Shaping a minibinder against an Arthrobacter STAS/SEC14 domain-containing protein

The starting design is an 83-residue helical minibinder that rests mainly its first two helices against its target, a STAS/SEC14 domain-containing protein from Arthrobacter. All structures and binding outcomes here are predictions from modelled complexes, not measurements.

Target sequence: MAPDGHIVLVLPPGEVVTGTMAAAANDEVGRLAGIRKMPMLLVLTGVEAVTRSARTVFSSAQSLAAVAVLGMTPVDRVIANFLLGGTVQPCPTRYFSSEQEALGWLKRKSVA

Starting binder: GPSQEEIEEIFTPLFFLASDSVPLERQTRRAFELLMAGDLARYRREAAALLKDIAAHVAASDSPEMKRVYEENKDRFERLARQ

In silico complex, binder last:
């Protein structure tokens, strides 16, 4: 948990993110957030792929205050587009290729 | 040629169609990376194989959503594969 009260979730670079992995990540995020709506930095930099089952699990997650999705390369952006584009997101969600911009955006969302 | 943004917009539904098959997701990623690197000779071969495999995958699927996404985009996929 960063000093500004946001959650950091790092997806494993070089791996395929499965529904089982997504469920474990959502459980941990839920534990960290408790009953508050928390902003989150989701790092997907270097992730090989995200399965349909993983997307379904992430899209059903408890409401967060905001999600900044961080990647680096054009393929990271396409994977992020797939992850976010199939459902209505329950909170403000935005892709960034700069960690500084992502954190700045989240700071504006960190007040609950 | 198409912009990076246009390429990303066309590849997003390709990743969706591949998203229940890890080998197809890897194949889709490879084609995308070849195109972004400008390796058009390898890209054209990889993209032709990818579209054949995607079409077969969609044909075998019972998902109306997959069939709809494929039909809505297949002309765009074919044009992009000829880059």
């Amino acid at each position: 948990m960063a000093p500004d009260g946001h959650i950091v979730l790092v997806l494993p670079p070089g791996e395929v993110v499965t529904g089982t992995m997504a469920a474990a990540a959502n459980d941990e995020v839920g534990r960290l957030a408790g009953i508050r709506k928390m902003p989150m930095l989701l790092v997907l930099t270097g992730v090989e792929a995200v399965t349909r089952s993983a997307r379904t699990v992430f899209s059903s997650a408890q409401s967060l205050a905001a999600v900044a999705v961080l990647g680096m390369t054009p393929v990271d952006r396409v994977i992020a587009n797939f992850l976010l584009g199939g459902t209505v997101q329950p909170c403000p969600t935005r892709y960034f290729s700069s960690e500084q911009e992502a954190l700045g955006w989240l700071k504006r969302k960190s007040v609950a | 040629g198409p912009s990076q943004e246009e390429i990303e917009e066309i590849f997003t539904p390709l990743f969706f169609l591949a998203s229940d098959s890890v080998p197809l997701e890897r194949q889709t990623r490879r084609a995308f990376e070849l195109l972004m690197a400008g390796d058009l000779a390898r890209y054209r071969r990889e993209a032709a194989a990818l579209l054949k495999d995607i079409a077969a995958h969609v044909a075998a699927s019972d998902s109306p959503e997959m069939k709809r996404v494929y039909e809505e985009n297949k002309d765009r996929f074919e044009r992009l594969a000829r880059q």

Binder helices 1 and 2 share a largely nonpolar helical patch formed by target P74, V75, V78 and F82. Helix 2 also meets target loops at V16 and V47 to A49, while the end of helix 1 meets target R52. Each candidate is made from, and compared with, the best design so far, called the template.

1. In binder helix 1, F11 grazes target V78 and F15 packs against it. Can the F11H, F15Y candidate out-bind the template? No, it is predicted to fall short. It has no reliable pose, but both rings become more polar, which may suit the nonpolar patch less well.

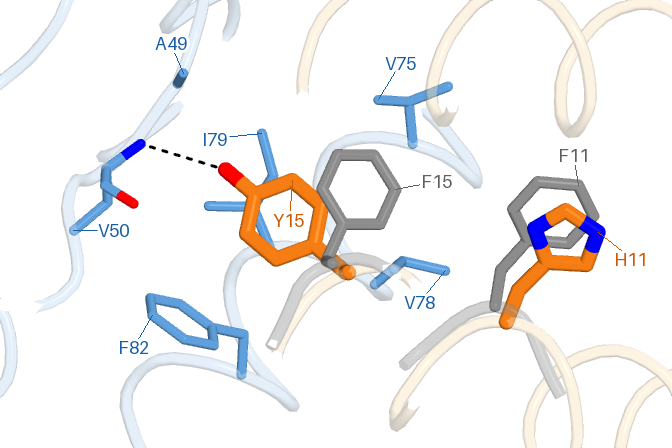
F15Y and F11H near target V75, V78, I79 and F82, with old side chains gray, new ones orange and target residues blue. Only one of the repeated predictions is pictured each time, with dashes for its possible hydrogen bonds; the text follows the consensus of the predictions, so the two can differ.

2. Early in helix 1, Q4 rests on target P74, while E8 touches target V78 and forms a salt bridge with target R77. Does Q4R with E8F improve binding, or is it a liability? It is a large predicted liability. No dependable pose emerges. Removing an acid and adding a positive charge near target R77 is a plausible cause.

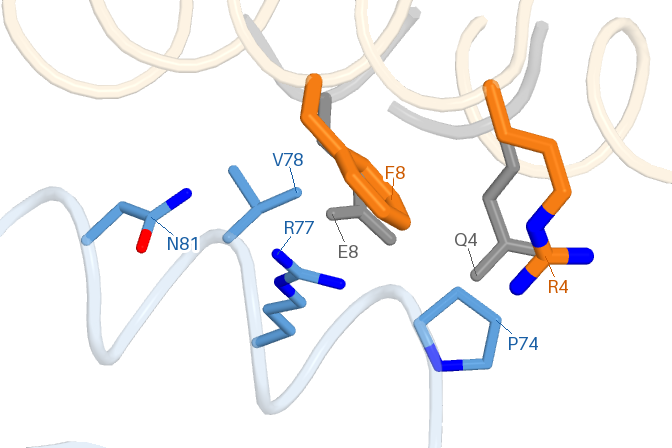
E8F and Q4R near target P74, R77, V78 and N81.

3. E8Y replaces the same partner of target R77, and M36L changes a helix 2 residue lying against target P74. Is the result a better or a worse binder? A far worse one, by prediction. Its placement is uncertain. Tyrosine cannot keep the salt bridge, though the branched leucine could also be responsible.

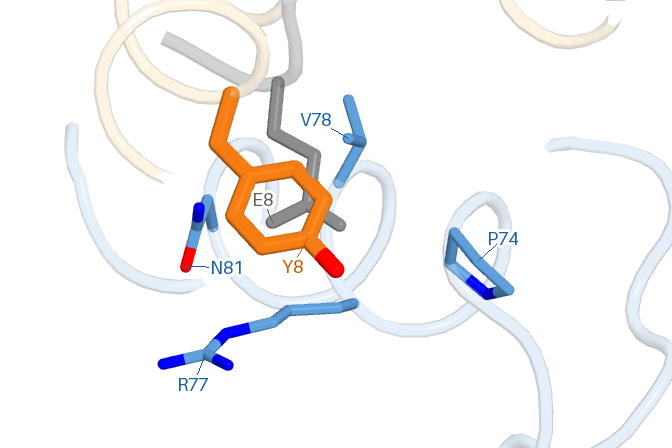
E8Y beside target P74, R77, V78 and N81.

4. In helix 2, R29 hydrogen-bonds to the backbone of target V47 and E48 and lies against target E48 and V75. The binder's own A49, in helix 3, has no steady target contact. Do R29H and A49V bring stronger binding? Yes, much stronger binding is predicted, and this candidate becomes the template. H29 keeps those contacts except the bond to target V47. Binder F15 gains target V75 and binder R26 gains target V16, while helix 1 loses packing against target R55, R77 and N81. The compact ring may let the helices settle onto nonpolar surface, or V49 may firm up the binder's fold; the two effects cannot be separated.

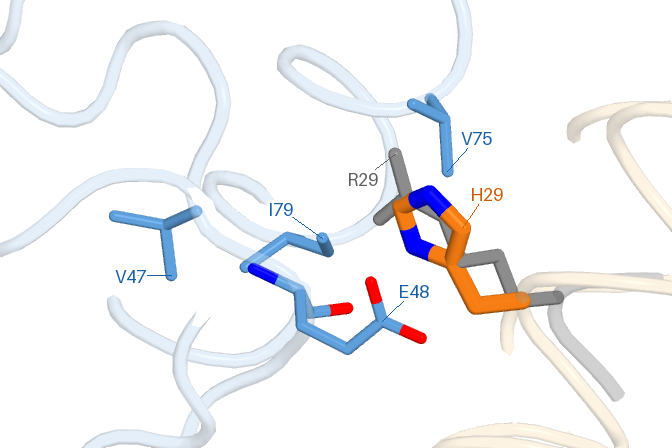
R29H among target V47, E48, V75 and I79.

5. Binder Q4 touches target P74, and M66, in helix 4, leans on target R52. Which way does affinity move with Q4R and M66K? Steeply downward, in the prediction. The pose is unresolved, but both mutations add positive charge facing a site rich in arginine, so repulsion is a reasonable guess.

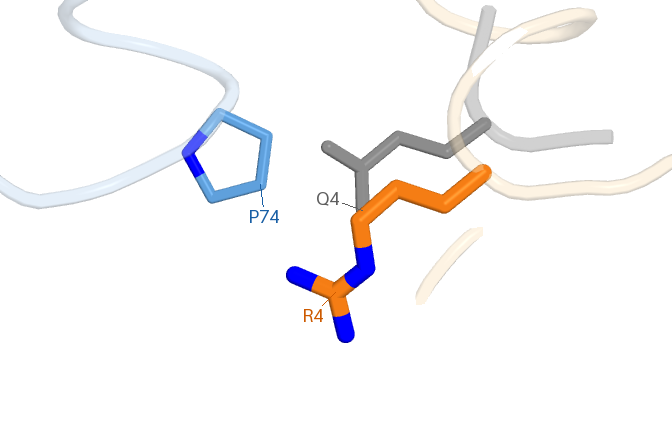
Q4R beside target P74.

6. In helix 1, F16 touches target F82 and hydrogen-bonds through its backbone to target R52, which binder M66 also contacts. Do F16Y and M66E hurt or help? They hurt predicted binding badly. Y16 keeps the old contacts and adds packing on target R52, and E66 forms a salt bridge with that arginine. These favorable-looking contacts do not explain the loss.

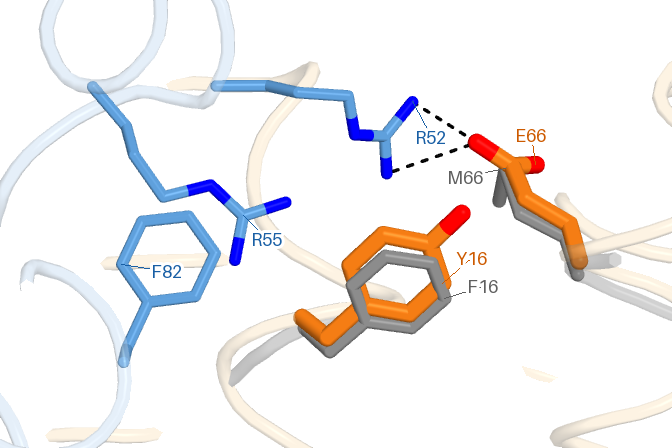
F16Y and M66E with target R52, R55 and F82.

7. Binder T12, in helix 1, only brushes target V78 and N81, while binder H29 sits against target E48 and V75. Can the T12I, H29F candidate out-bind the template? No, its computed binding falls far short, with no trustworthy pose. Phenylalanine cannot make histidine's hydrogen bond to the target E48 backbone, which may contribute.

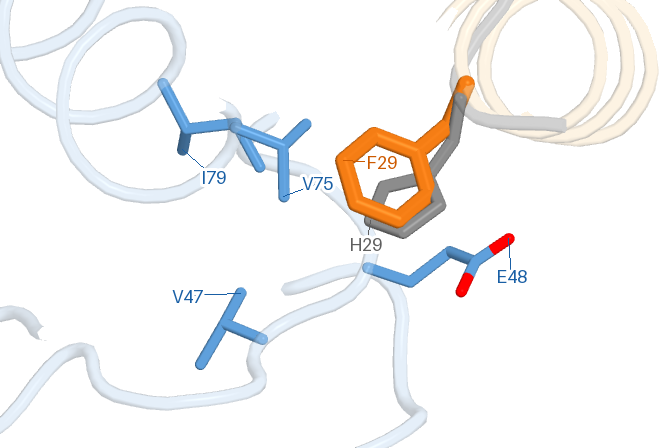
H29F, overlaid on the template's pose, with target V47, E48, V75 and I79.

8. Binder Q4 meets target P74, and V22, in helix 2, meets target V16. Does Q4H with V22E improve binding, or is it a liability? It is expected to be a serious liability. The binder finds no clear placement. A charge in place of a valine-to-valine contact is probably costly, although H4 may share the blame.

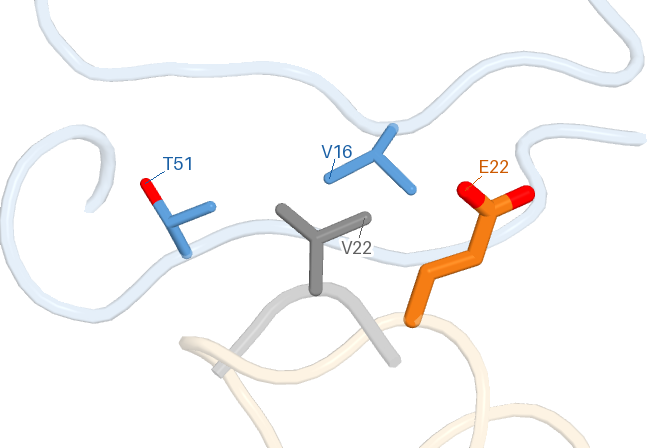
V22E near target V16 and T51.

9. At the end of helix 1, S19 nestles against target R52 and F82, with hydrogen bonding to R52 that includes a backbone-to-backbone link. Binder T12 skims target V78 and N81. Do T12Q and S19D make a better or a worse binder? A much worse one is predicted, and its pose is uncertain. Aspartate might seem a good partner for arginine, but this spot may be too snug for it.

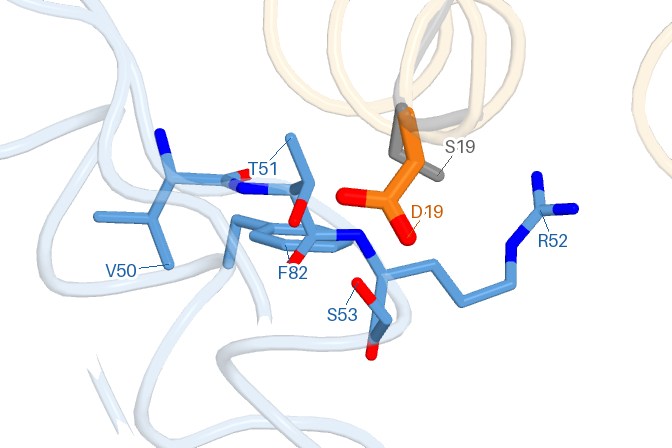
S19D, overlaid on the template's pose, with target T51, R52 and F82.

10. S19M changes the same serine beside target R52 and F82, and M36I alters a binder contact with target P74. Do they bring stronger binding? No, modelled binding weakens greatly, leaving no settled pose. Crowding at position 19 would fit both this and the aspartate result, though neither mutation is tested alone.

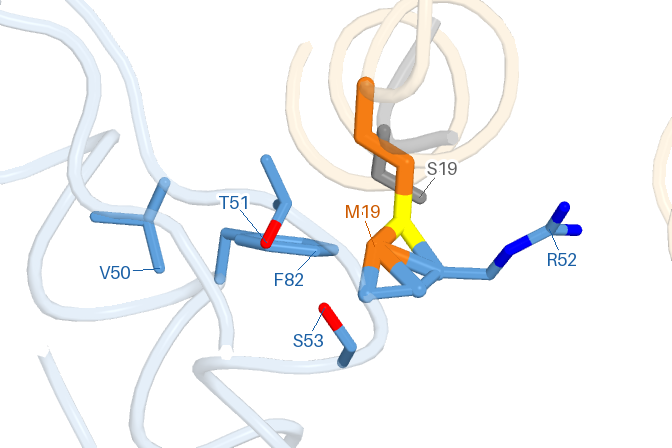
S19M near target T51, R52 and F82.

11. T12Q lengthens the binder residue that brushes target V78 and N81, and H29R restores the arginine facing target E48 and V75. Which way does affinity move? Sharply downward, as computed. Q12 reaches target N81 and R29 regains its bond to the target V47 backbone, but binder F15 loses target V75 and binder R26 loses target V16. The gains of candidate 4 vanish although binder V49 stays, which suggests that histidine supports them, unless Q12 is the cause.

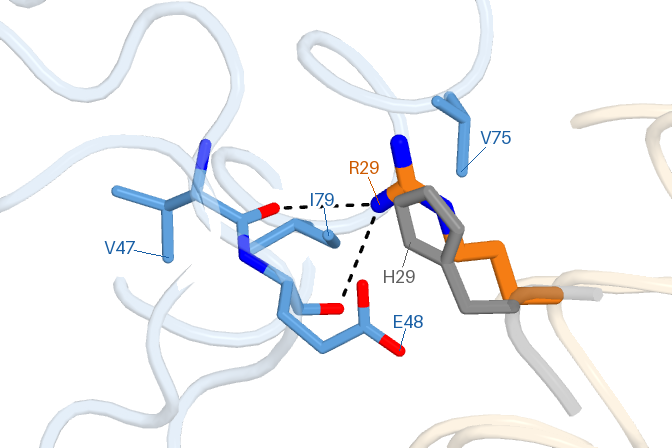
H29R among target V47, E48, V75 and I79.

12. Binder F15 covers target V75, V78 and I79, and binder H29 hydrogen-bonds to the target E48 backbone. Do F15D and H29K hurt or help? They are predicted to hurt severely. No reliable pose is found. Trading both rings for charged side chains probably leaves the nonpolar patch poorly covered.

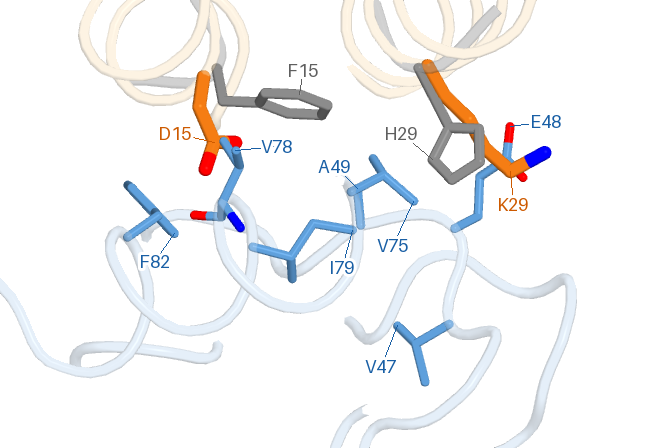
H29K and F15D, overlaid on the template's pose, with target E48, V75, V78 and I79.

13. In helix 2, E25 touches target A49 and hydrogen-bonds to the target T51 backbone, while binder M66 lies on target R52. Does E25L with M66F improve binding, or is it a liability? It improves predicted binding, and both mutations join the template. L25 packs against target A49 and T51, whereas F66 only grazes target R52. That arginine loses a hydrogen bond each with binder F16 and S19, along with packing from binder D20. Leucine's nonpolar cover of the loop may outweigh these losses, but F66 could contribute too.

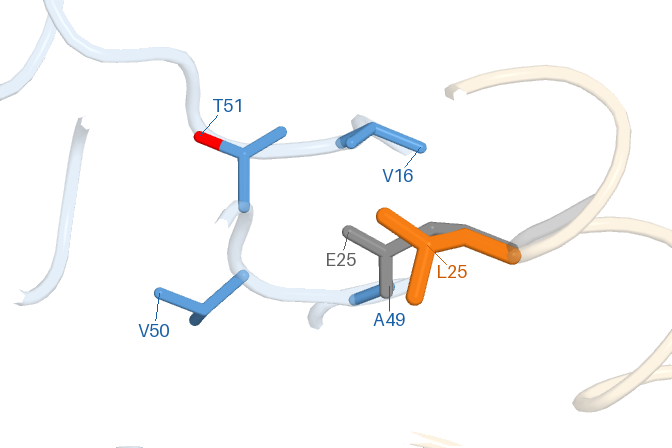
E25L beside target V16, A49, V50 and T51.

14. Binder F16 now only skims target R52, R55 and F82, and E65, in helix 4, forms a salt bridge with target R52. Do F16S and E65K bring stronger binding? No, predicted binding about matches the template, which is kept. S16 touches target F82 and bonds through its backbone to target R52, while K65 sits near the like-charged target R55. A gain and a loss may cancel, or neither position may matter much.

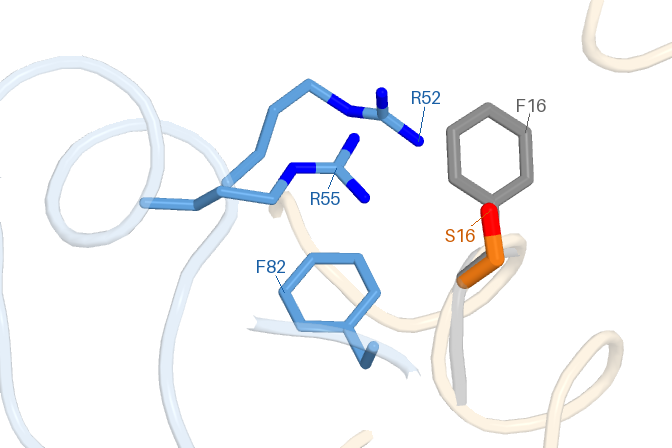
F16S with target R52, R55 and F82.

15. Binder F11 and F66 make only glancing contact, with target V78 and R52 respectively. Do F11L and F66R make a better or a worse binder? A worse one, by prediction. L11 packs against target V75 and V78, binder I7 gains target P74, and binder F15 gains target A49 and I79. However, binder H29 and F32 lose target V75, F32 also loses target P74, and R66 lies near target R52. Charge repulsion or the loosened hold of helix 2 may outweigh the gains.

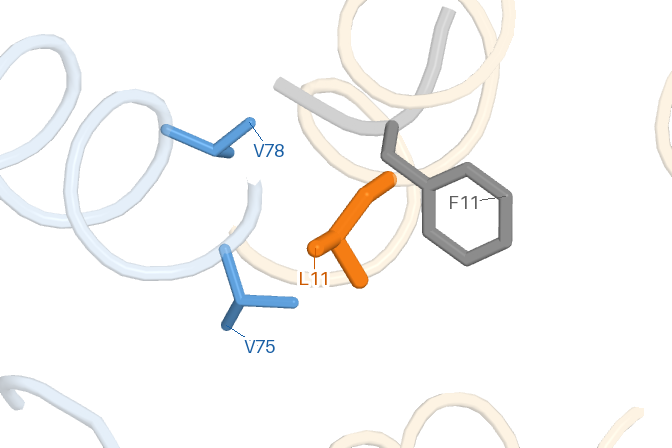
F11L beside target V75 and V78.

16. Binder Q4 rests on target P74, and binder T12 just reaches target V78. Can the Q4E, T12P candidate out-bind the template? No, it is computed to fall far short. E4 has no steady contact, though P12 packs against target V78. Binder E8 trades target V78 for a hydrogen bond to target N81, and binder F15 and H29 lose target V75. Proline lacks the backbone NH that a helix uses, so it may distort helix 1.

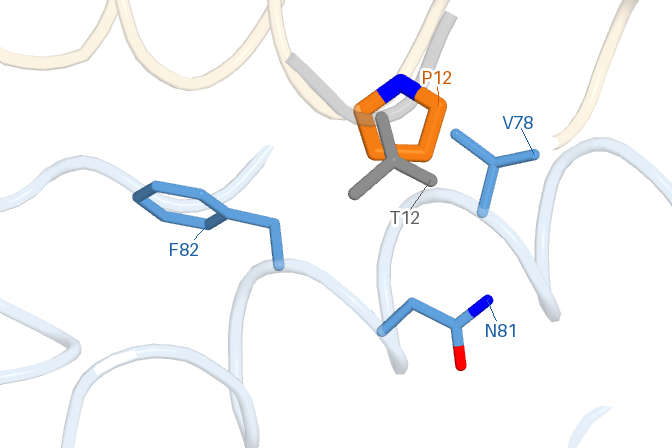
T12P near target V78, N81 and F82.

17. T12V changes the same binder threonine at the edge of target V78, and I54L changes a helix 3 residue with no steady target contact. Which way does affinity move? Upward, in the prediction, and this candidate becomes the template. V12 packs against target V78, binder F15 picks up target I79, and L54 still has no steady contact. Valine keeps threonine's shape but swaps its hydroxyl for a methyl, which plausibly suits the patch. An effect of L54 within the binder remains possible.

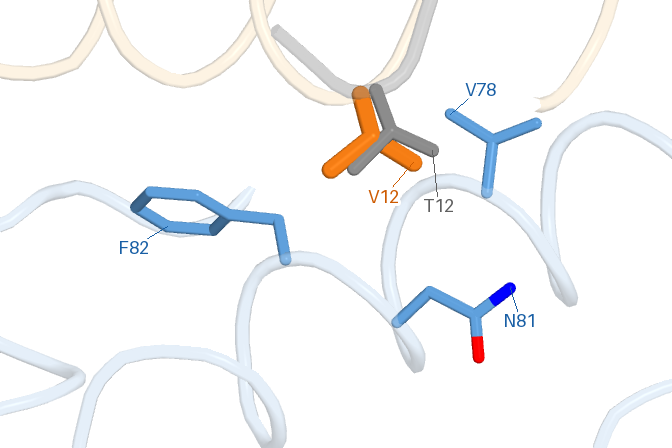
T12V near target V78, N81 and F82.

18. Binder E8 pairs with target R77 and touches target V78, while binder H29 contacts target E48 and V75. Do E8V and H29L hurt or help? They hurt modelled binding greatly, and no convincing pose remains. Neither new side chain can form a salt bridge or hydrogen bond, so polar links that position the helices are probably lost.

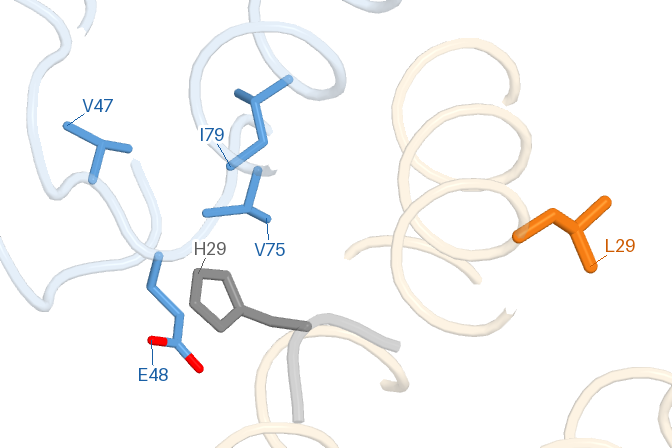
H29L, overlaid on the template's pose, with target V47, E48, V75 and I79.

19. Binder V22 sits against target V16, and binder L25 covers target A49 and T51. Can the V22W, L25E candidate out-bind the template? No, it is predicted to fall far behind, with no dependable pose. Earlier templates accommodate E25, so the bulky tryptophan is the likelier disruption, perhaps compounded by the loss of leucine's packing.

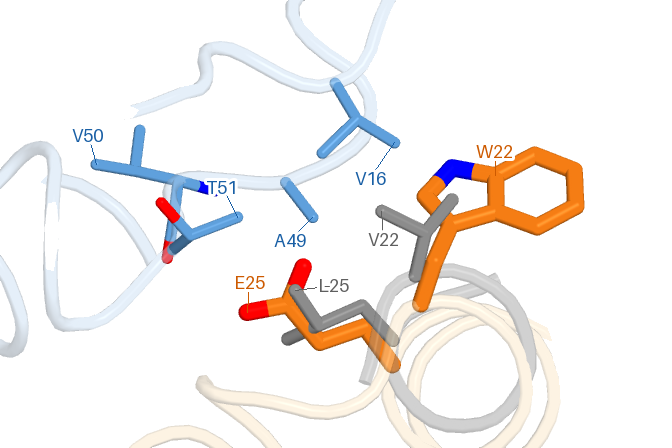
L25E and V22W near target V16, A49, V50 and T51.

The best design overall is candidate 17, which carries T12V, E25L, R29H, A49V, I54L and M66F. Its interface is modelled with confidence, and it is predicted to bind far better than the starting design.

Final binder: GPSQEEIEEIFVPLFFLASDSVPLLRQTHRAFELLMAGDLARYRREAAVLLKDLAAHVAASDSPEFKRVYEENKDRFERLARQ

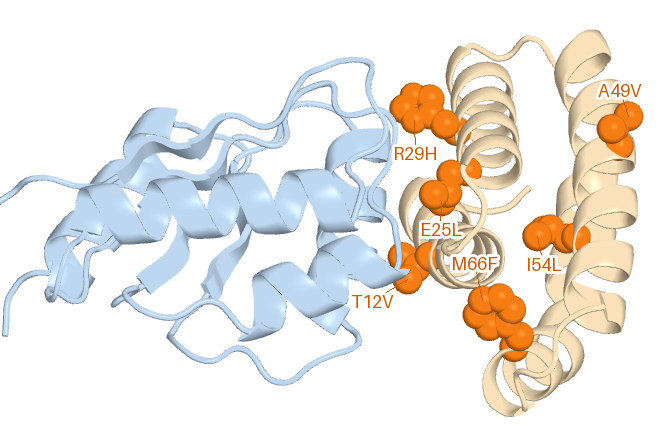
The whole final complex, with the target pale blue, the binder pale orange and side chains that differ from the start as orange spheres.

What does this target want from a binder? Every candidate pairs two mutations, so preferences at single positions are inferences. The predictions favor nonpolar cover of the target's helical patch from P74 to F82, supplied by valine at binder position 12 and phenylalanines at 15 and 32. Against the target loops, they favor modest aliphatic side chains: binder V22 on target V16, and binder L25 on target A49 and T51.

Around that packing, the predictions favor glutamate at binder position 8 for target R77, histidine at 29 for the target E48 backbone, a small serine at 19 against target R52, and glutamine at 4 on target P74. Binder position 66 fares best uncharged, while 16 appears able to do without its ring. They argue against polar or charged replacements at 15, charge or bulk at 19 and 22, proline within helix 1, and giving up the polar links at 8 and 29 for more nonpolar surface.